# Mutating a nanobody against a DUF357 domain-containing protein

The surface that this nanobody covered on its target, a DUF357 domain-containing protein, was mostly helical. One helix supplied most of it, mixing charged and polar side chains with hydrophobic ones, and neighbouring helices and a short loop supplied the edges. All structures and outcomes described here were computed, and none was measured experimentally.

Target sequence: MVKDKIPKELIEKWLNKLKKKMENVKPADKKGEELLKNIQAYIIDTEHFLDQGDYIRAWEAISFDWGLFEAGEDLKVLKD

Starting nanobody: QVQLVESGGGLVQAGGSLRLSCAASGFTVSSYGMWWYRQAPGKEREWVAAIFQGSGGTWYADSVKGRFTISRDNAKNTVYLQMNSLKPEDTAVYYCNVEMGRLLPEPRDYWGQGTQVTVSA

A model of the two together, with the target as the first chain:
């Protein structure tokens, strides 16, 4: 099957996973605080674009946001 | 239109308590991260507390942990900052803030006008 569309449920899956991660994460320093505010803002963007049916922009937002979160953990500015 | 209106500031003696309110309009407070900041004269604005969207977590600056509690009342569309065991160092203008996103063409940061908290020795 050719996958040439971004399914809404795929976006929602990754959005919900990130939101759960955010419930337990803590900033390690001031840079972590700034990063958390950034990550939260991209969650808002994802929800906004989902609500408008703009799945391209929603997928862009959630994909970038996961990158920020994972980089934050790898660089130790975010901790569990 | 998004608006944030802080209230509940005032003059209080050290050791006392105040509860700040941030009444929001134009959006649903539970759908966004909500933040409290404060700024004392001659100092940079500093983060105090945050509450994550939905039933998410709360975060506090080290200087206020155990003394301040952020909460929200969704029925009143209002976020609160309960401030206990106040110290003169807590004297500042307190601002609430909401992030509305990063990819939108409009301003994504909204701030209230602030409410003055003065803690006397």
């Amino acid at each position: 099957m050719v996958k040439d569309k971004i399914p809404k449920e795929l976006i929602e899956k990754w959005l919900n996973k990130l939101k759960k991660k955010m419930e337990n994460v803590k900033p390690a320093d001031k840079k972590g605080e700034e990063l958390l505010k950034n990550i939260q803002a991209y969650i808002i963007d994802t929800e906004h674009f989902l609500d408008q049916g703009d799945y391209i922009r929603a997928w862009e937002a959630i994909s970038f946001d996961w990158g920020l979160f994972e980089a934050g953990e790898d660089l130790k500015v975010l901790k569990d | 239109q998004v608006q944030l209106v802080e209230s509940g500031g005032g003059l209080v003696q050290a050791g006392g308590s105040l509860r700040l309110s941030c009444a929001a309009s134009g959006f649903t407070v539970s759908s966004y991260g909500m933040w409290w900041y404060r700024q004392a004269p001659g100092k940079e604005r500093e983060w105090v507390a945050a509450i994550f969207q939905g039933s998410g977590g709360t975060w506090y600056a080290d200087s206020v942990k155990g003394r301040f509690t952020i909460s929200r009342d969704n029925a009143k569309n209002t976020v609160y900052l309960q401030m206990n065991s106040l110290k003169p160092e807590d004297t500042a203008v307190y601002y609430c803030n909401v992030e509305m996103g990063r990819l939108l063409p409009e301003p994504r940061d909204y701030w209230g006008q602030g409410t003055q908290v003065t803690v006397s020795a």

Residues are numbered sequentially along each chain, without an antibody numbering scheme. Each mutant was made from the running best, initially the starting nanobody, and compared with it. Only improvements were carried forward.

## F52L

The binder's F52, in CDR2, packed against target M22, Q40 and I43. In terms of predicted binding, F52L was neither a gain nor a loss relative to the running best. The mutant could not be placed reliably, so leucine's contacts were unknown, but the tie hinted that the aromatic ring was dispensable.

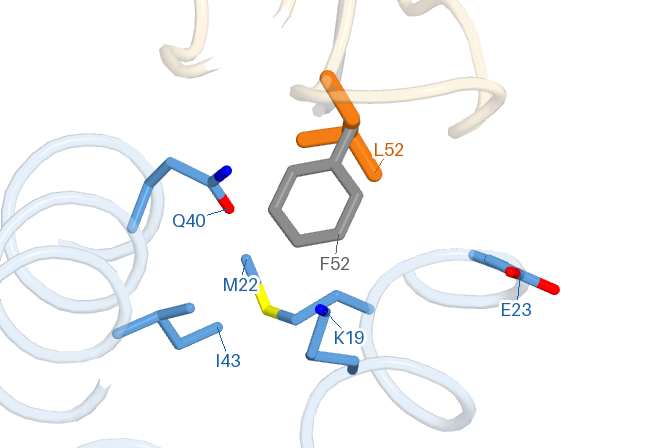
F52L near target M22, Q40 and I43, with the old side chain gray, the new one orange and target residues blue. These views use one predicted model apiece and draw its polar contacts as dashes; the text goes by what most predictions agree on, which may be fewer bonds.

## G101Y

G101, in the binder's CDR3, only grazed target A41, I44 and D45. With G101Y in place, predicted binding fell. No dependable pose emerged. Tyrosine may have lacked room beside the helix, or the loop may have needed glycine's backbone freedom.

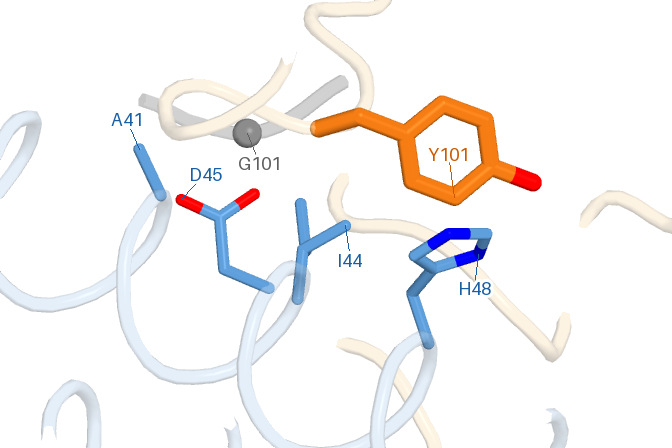
G101Y beside target A41, I44, D45 and H48.

## L104I

Further along the binder's CDR3, L104 rested on target H48 and F49. The L104I mutant was compared with the running best, and its predicted binding was judged equivalent. Isoleucine kept H48 but lost F49, while binder E99 gained packing on target A41. These small changes may have offset each other.

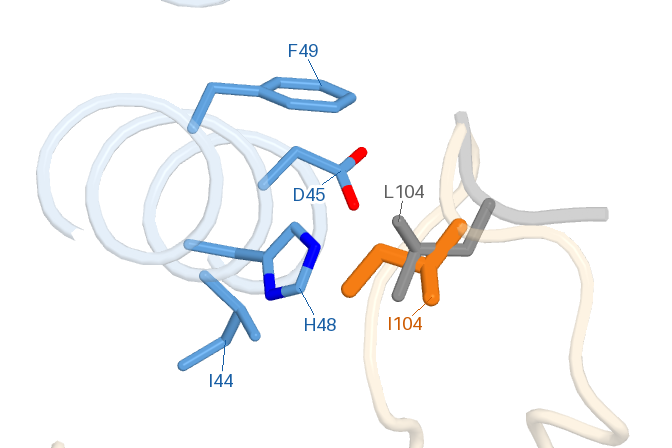
L104I with target I44, D45, H48 and F49.

## E99R

The binder's E99, also in CDR3, lay against target K37. For predicted binding, E99R was a step backward from the running best. Its pose was uncertain, but replacing an acid with a long, positive side chain beside a lysine plausibly introduced repulsion.

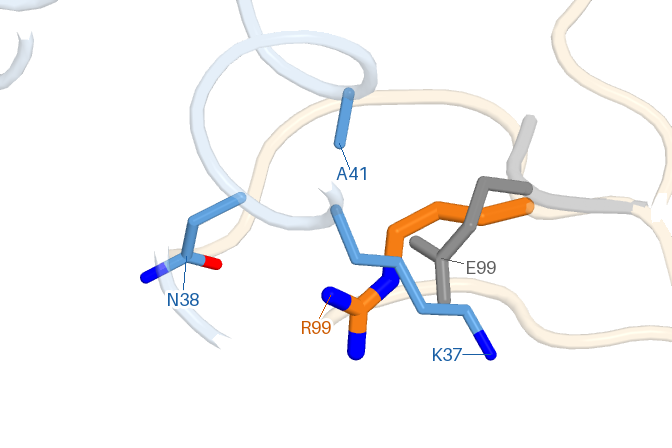
E99R laid onto the earlier design's pose, with target K37, N38 and A41.

## D109F

D109, late in the binder's CDR3, made only marginal contact with target K37. With D109F in place, computed binding dropped. The mutant had no reliable placement. Charges act beyond touching distance, so aspartate may have offered the lysine an attraction that phenylalanine could not.

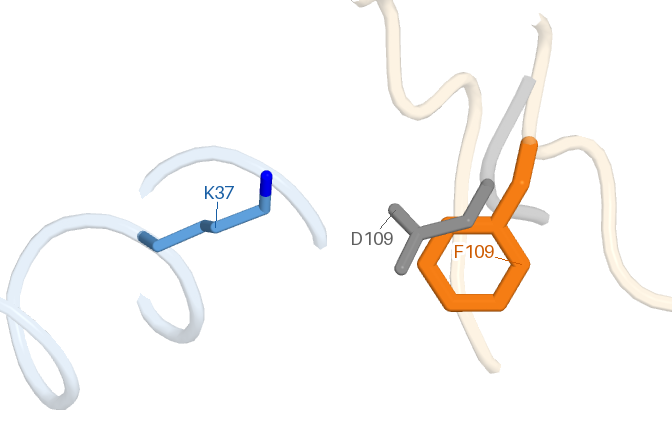
D109F near target K37.

## L103F

The binder's CDR3 residue L103 nestled among target Y42, D45, F49 and A61, and its backbone hydrogen-bonded to D45 and R57. Set against the running best, L103F was predicted to bind worse. No convincing pose was found. A rigid ring may have been too large for this site and displaced the backbone bonds as well.

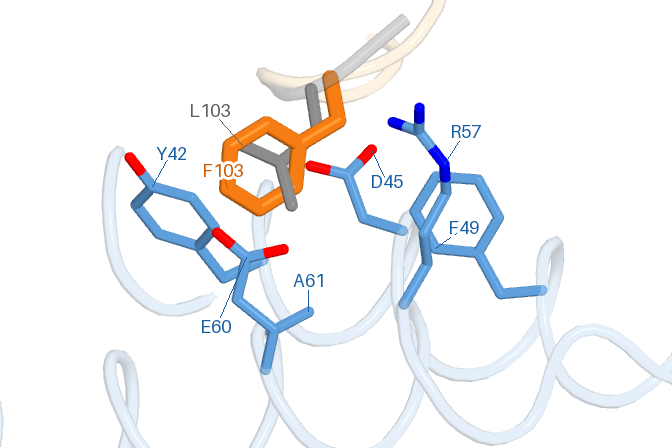
L103F among target Y42, D45, F49, R57, E60 and A61.

## G57A

G57, in the binder's CDR2, just brushed target E23. In terms of predicted binding, G57A was an improvement, and it became the running best. Both the new alanine and binder S55 packed against E23. The methyl group probably filled a little space at the rim, and it may also have steadied the loop.

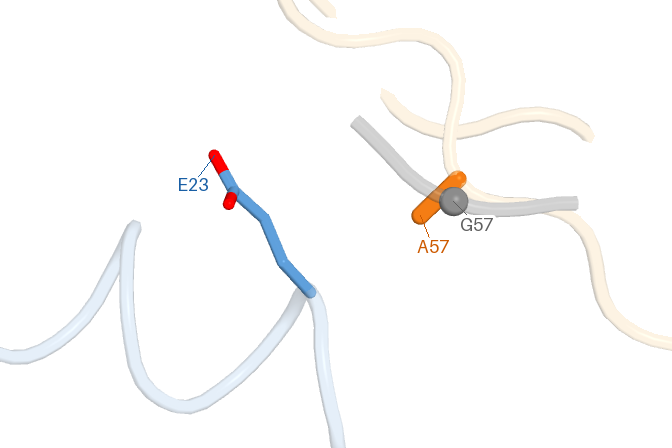
G57A beside target E23.

## G101K

In the G57A background, binder G101 still skimmed target A41, I44 and D45. With G101K in place, predicted binding fell sharply. The complex could not be modelled with confidence. Although lysine might in principle pair with D45, this result, like that for tyrosine, suggested little tolerance for a side chain here.

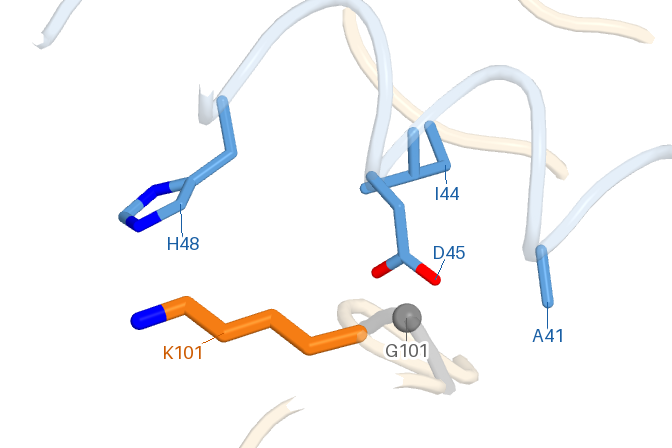
G101K with target A41, I44, D45 and H48.

## W59M

The binder's CDR2 residue W59 packed on target M22 and L36 and hydrogen-bonded to the backbone of V25. When W59M was compared with the running best, its predicted binding was far worse. No trustworthy pose resulted. Methionine is hydrophobic but has neither the broad indole face nor its hydrogen-bond donor, and either loss could have mattered.

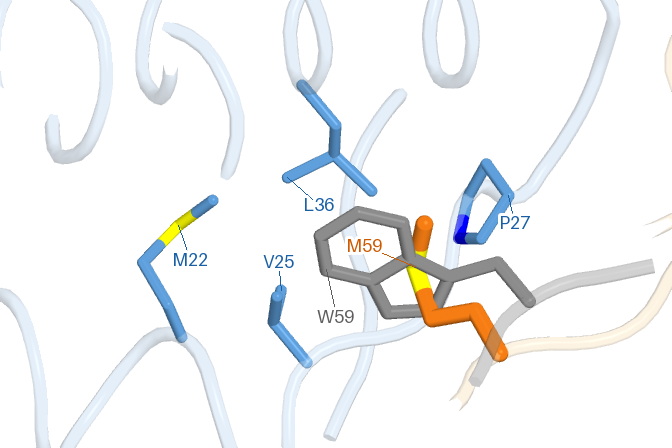
W59M near target M22, V25, P27 and L36.

## L104D

Binder L104 lay on target H48 and F49 in the running best. In predicted binding, L104D was a step backward. Aspartate scarcely reached either residue. Elsewhere, binder Y37 lost its hydrogen bond to target K37, and binder Q53 and S55 stopped packing on target Q40 and E23, respectively. A short, charged group probably suited the aromatic patch poorly, particularly near the target's acidic D45.

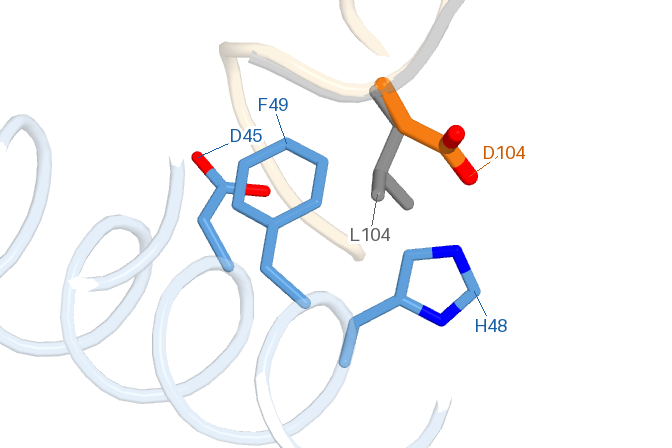
L104D with target D45, H48 and F49.

## Q53S

Q53, in the binder's CDR2, hydrogen-bonded to target Q40 and E47 and also packed on Q40. With Q53S in place, modelled binding fell steeply. The pose was unresolved. Serine can form hydrogen bonds, but it was probably too short to reach glutamine's partners.

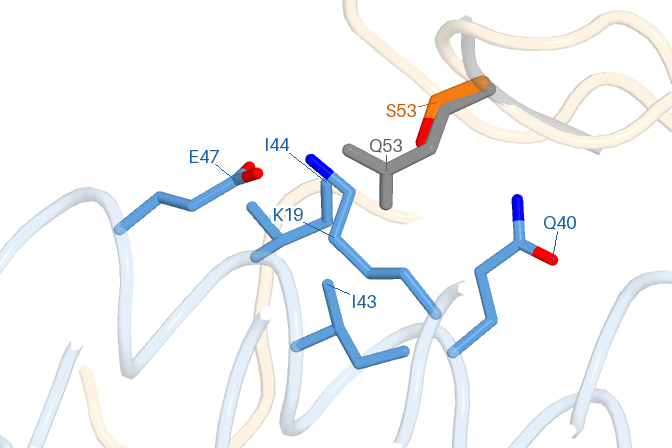
Q53S near target K19, Q40, I43, I44 and E47.

## N97P

N97, at the base of the binder's CDR3, hydrogen-bonded to target K37. Against the running best, the predicted binding of N97P was judged much worse. The mutant could not be positioned with confidence. Proline removes both the side-chain amide and the backbone NH, so a lost bond to K37 and a distorted strand were both possible causes.

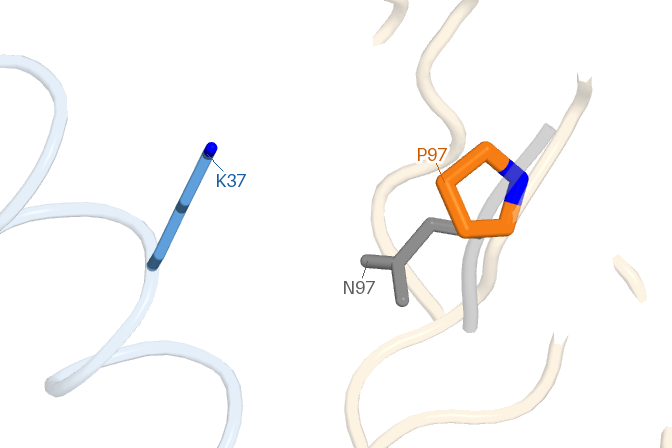
N97P beside target K37.

## G101A

G101A added a single methyl group where the binder's glycine lightly touched target A41, I44 and D45. In terms of predicted binding, this was a large step backward from the running best. No reliable pose was obtained. Since even alanine was so costly, the position seemed to need either a very close approach to the helix or a backbone conformation that favors glycine.

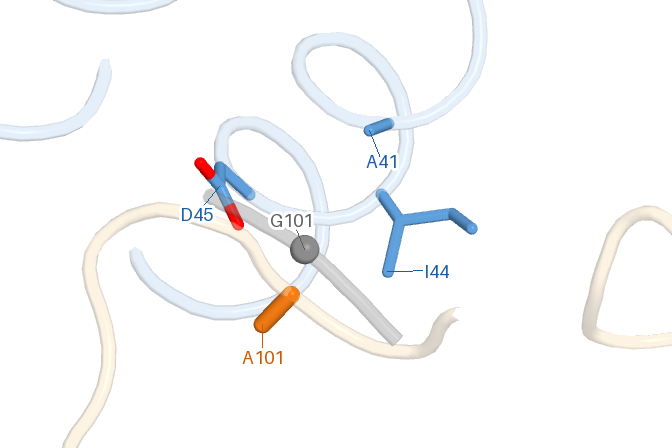
G101A with target A41, I44 and D45.

## L104I in the G57A background

The binder's L104, packed against target H48 and F49, was again changed to isoleucine, now alongside A57. With this mutation in place, predicted binding declined. Isoleucine left both aromatic residues and merely grazed D45. Its branching close to the backbone may fit less well than leucine's shape, as it lost F49 in both backgrounds. The contacts did not reveal why the backgrounds differed.

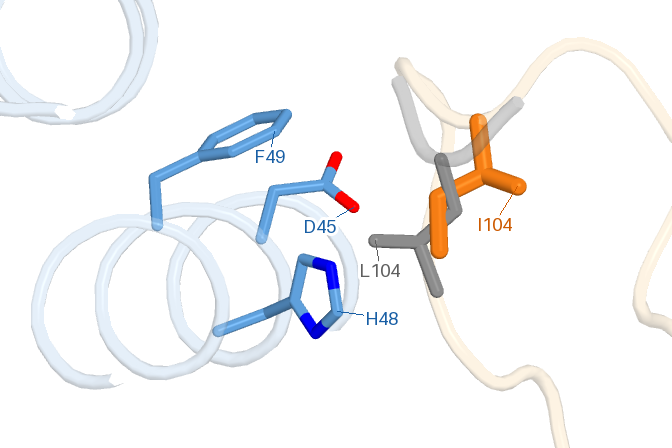
L104I near target D45, H48 and F49.

## Q53F

Q53F put an aromatic ring in place of the binder amide that bonded to target Q40 and E47. Compared with the running best, the mutant was predicted to bind worse. Phenylalanine packed widely, on target K19, Q40, I43, I44 and E47, and binder D109 gained a salt bridge to target K37. These gains apparently did not repay the lost hydrogen bonds. Together with Q53S, this suggested a need for both reach and polarity.

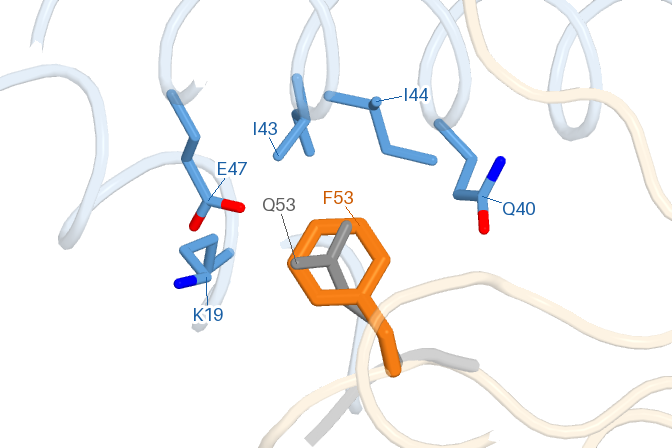
Q53F among target K19, Q40, I43, I44 and E47.

## G101S

G101S placed a small polar side chain on the binder where glycine glanced off target A41, I44 and D45. In predicted binding, it was a major step backward. Once more the pose was uncertain. Large, small, charged and polar replacements had all lost ground, which pointed to a requirement for glycine itself.

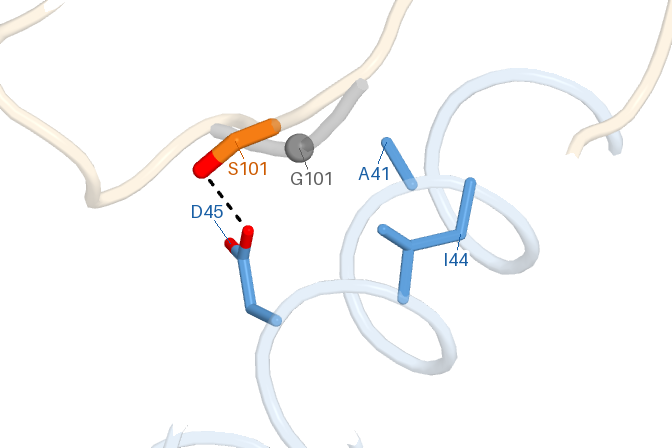
G101S beside target A41, I44 and D45.

## Y32R

Y32, in the binder's CDR1, packed on target I44. With Y32R in place, computed binding dropped greatly. No placement was convincing. A flexible, charged arginine was probably a poor substitute for an aromatic ring covering a hydrophobic side chain.

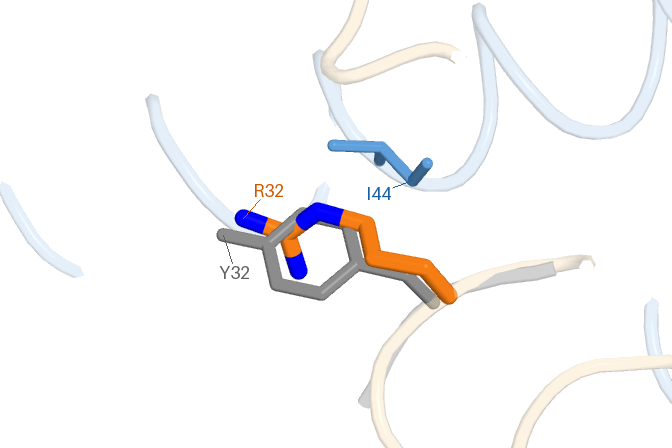
Y32R near target I44.

## F52S

In the running best, binder F52 packed against target K19, M22, Q40 and I43. The predicted binding of F52S was judged better, making G57A/F52S the running best. Serine itself hardly touched Q40, but binder W35, W47 and Q53 gained packing on target Q40, L36 and I44, respectively. Q53 lost its hydrogen bond and packing with Q40, and binder S55 lost its packing on E23. Removing bulk may have let the neighbouring residues settle against the helix, which the still sizeable leucine might not have allowed.

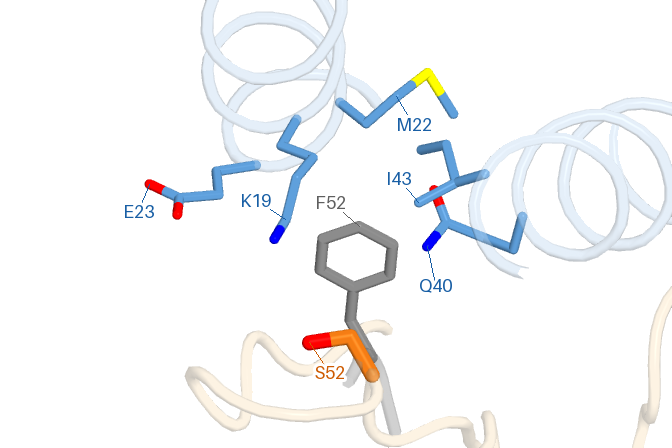
F52S with target K19, M22, E23, Q40 and I43.

## E99D

The binder's E99 now packed on target K37 and A41. In terms of predicted binding, E99D was an improvement over the running best, and it was carried forward. Aspartate kept K37 but not A41, and binder L104 stopped packing on target F49. The contacts alone did not explain the gain. A shorter acid may have held its charge near K37 with less crowding, consistent with the setback from arginine.

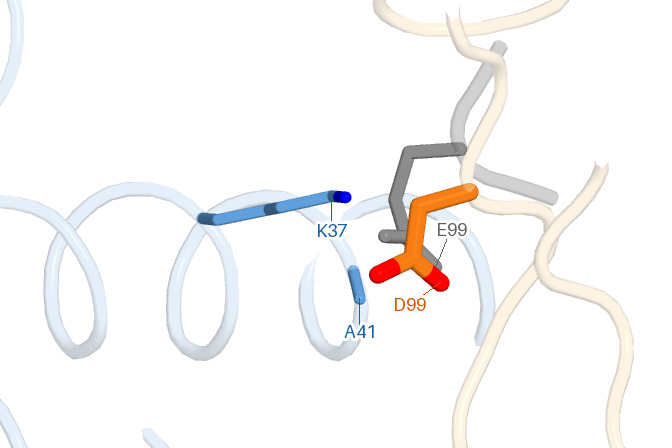
E99D beside target K37 and A41.

## The final design

The best design overall was F52S/G57A/E99D. It was predicted to bind far better than the starting nanobody, and its interface was modelled with confidence.

Final nanobody: QVQLVESGGGLVQAGGSLRLSCAASGFTVSSYGMWWYRQAPGKEREWVAAISQGSGATWYADSVKGRFTISRDNAKNTVYLQMNSLKPEDTAVYYCNVDMGRLLPEPRDYWGQGTQVTVSA

In this model, binder W59 hydrogen-bonded to the backbone of target M22 instead of V25. Binder E44, D62 and D109 formed salt bridges with target K30, K26 and K37, respectively. Neither S52 nor A57 was among the main contacts, which suggested that their benefits were largely indirect.

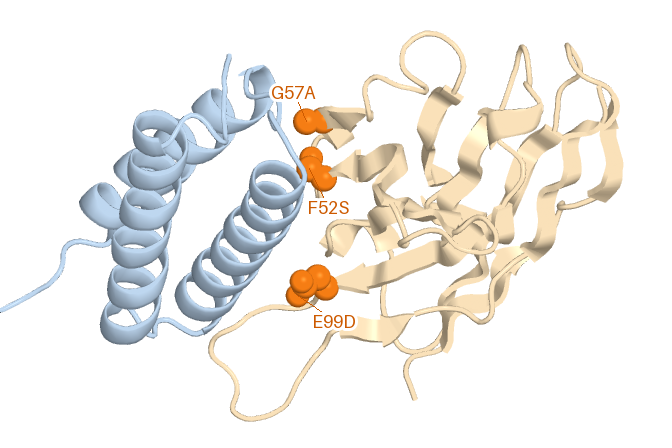
The whole final complex, with the target pale blue, the binder pale orange and the side chains that differ from the start as orange spheres.

## What the target wants from a binder

The predictions favored polar and acidic partners around target K37: asparagine at binder position 97 and aspartate at 99 and 109. Along the same helix, they favored glycine at binder 101, leucine at 103 in the site lined by target Y42, D45, F49 and A61, and leucine at 104, although its packing was not prominent in the final model. Binder R102 also bonded to target N38 and D45, but was never varied.

Elsewhere on the binder, the predictions favored tyrosine at 32 over target I44, glutamine at 53 to reach target E47, and tryptophan at 59 against target M22 and L36. The unvaried framework residue W47 and the nearby W35 added packing around target L36. Small residues suited the remaining CDR2 sites, with serine at 52 and alanine at 57.

The changes to avoid, according to the predictions, were any side chain at binder 101, proline at 97, positive charge at 99 or 32, aspartate or isoleucine at 104, and smaller replacements at 53 or 59. Phenylalanine at 53, 103 or 109 also lowered predicted binding, so matching shape and polarity appeared to serve better than adding hydrophobic bulk.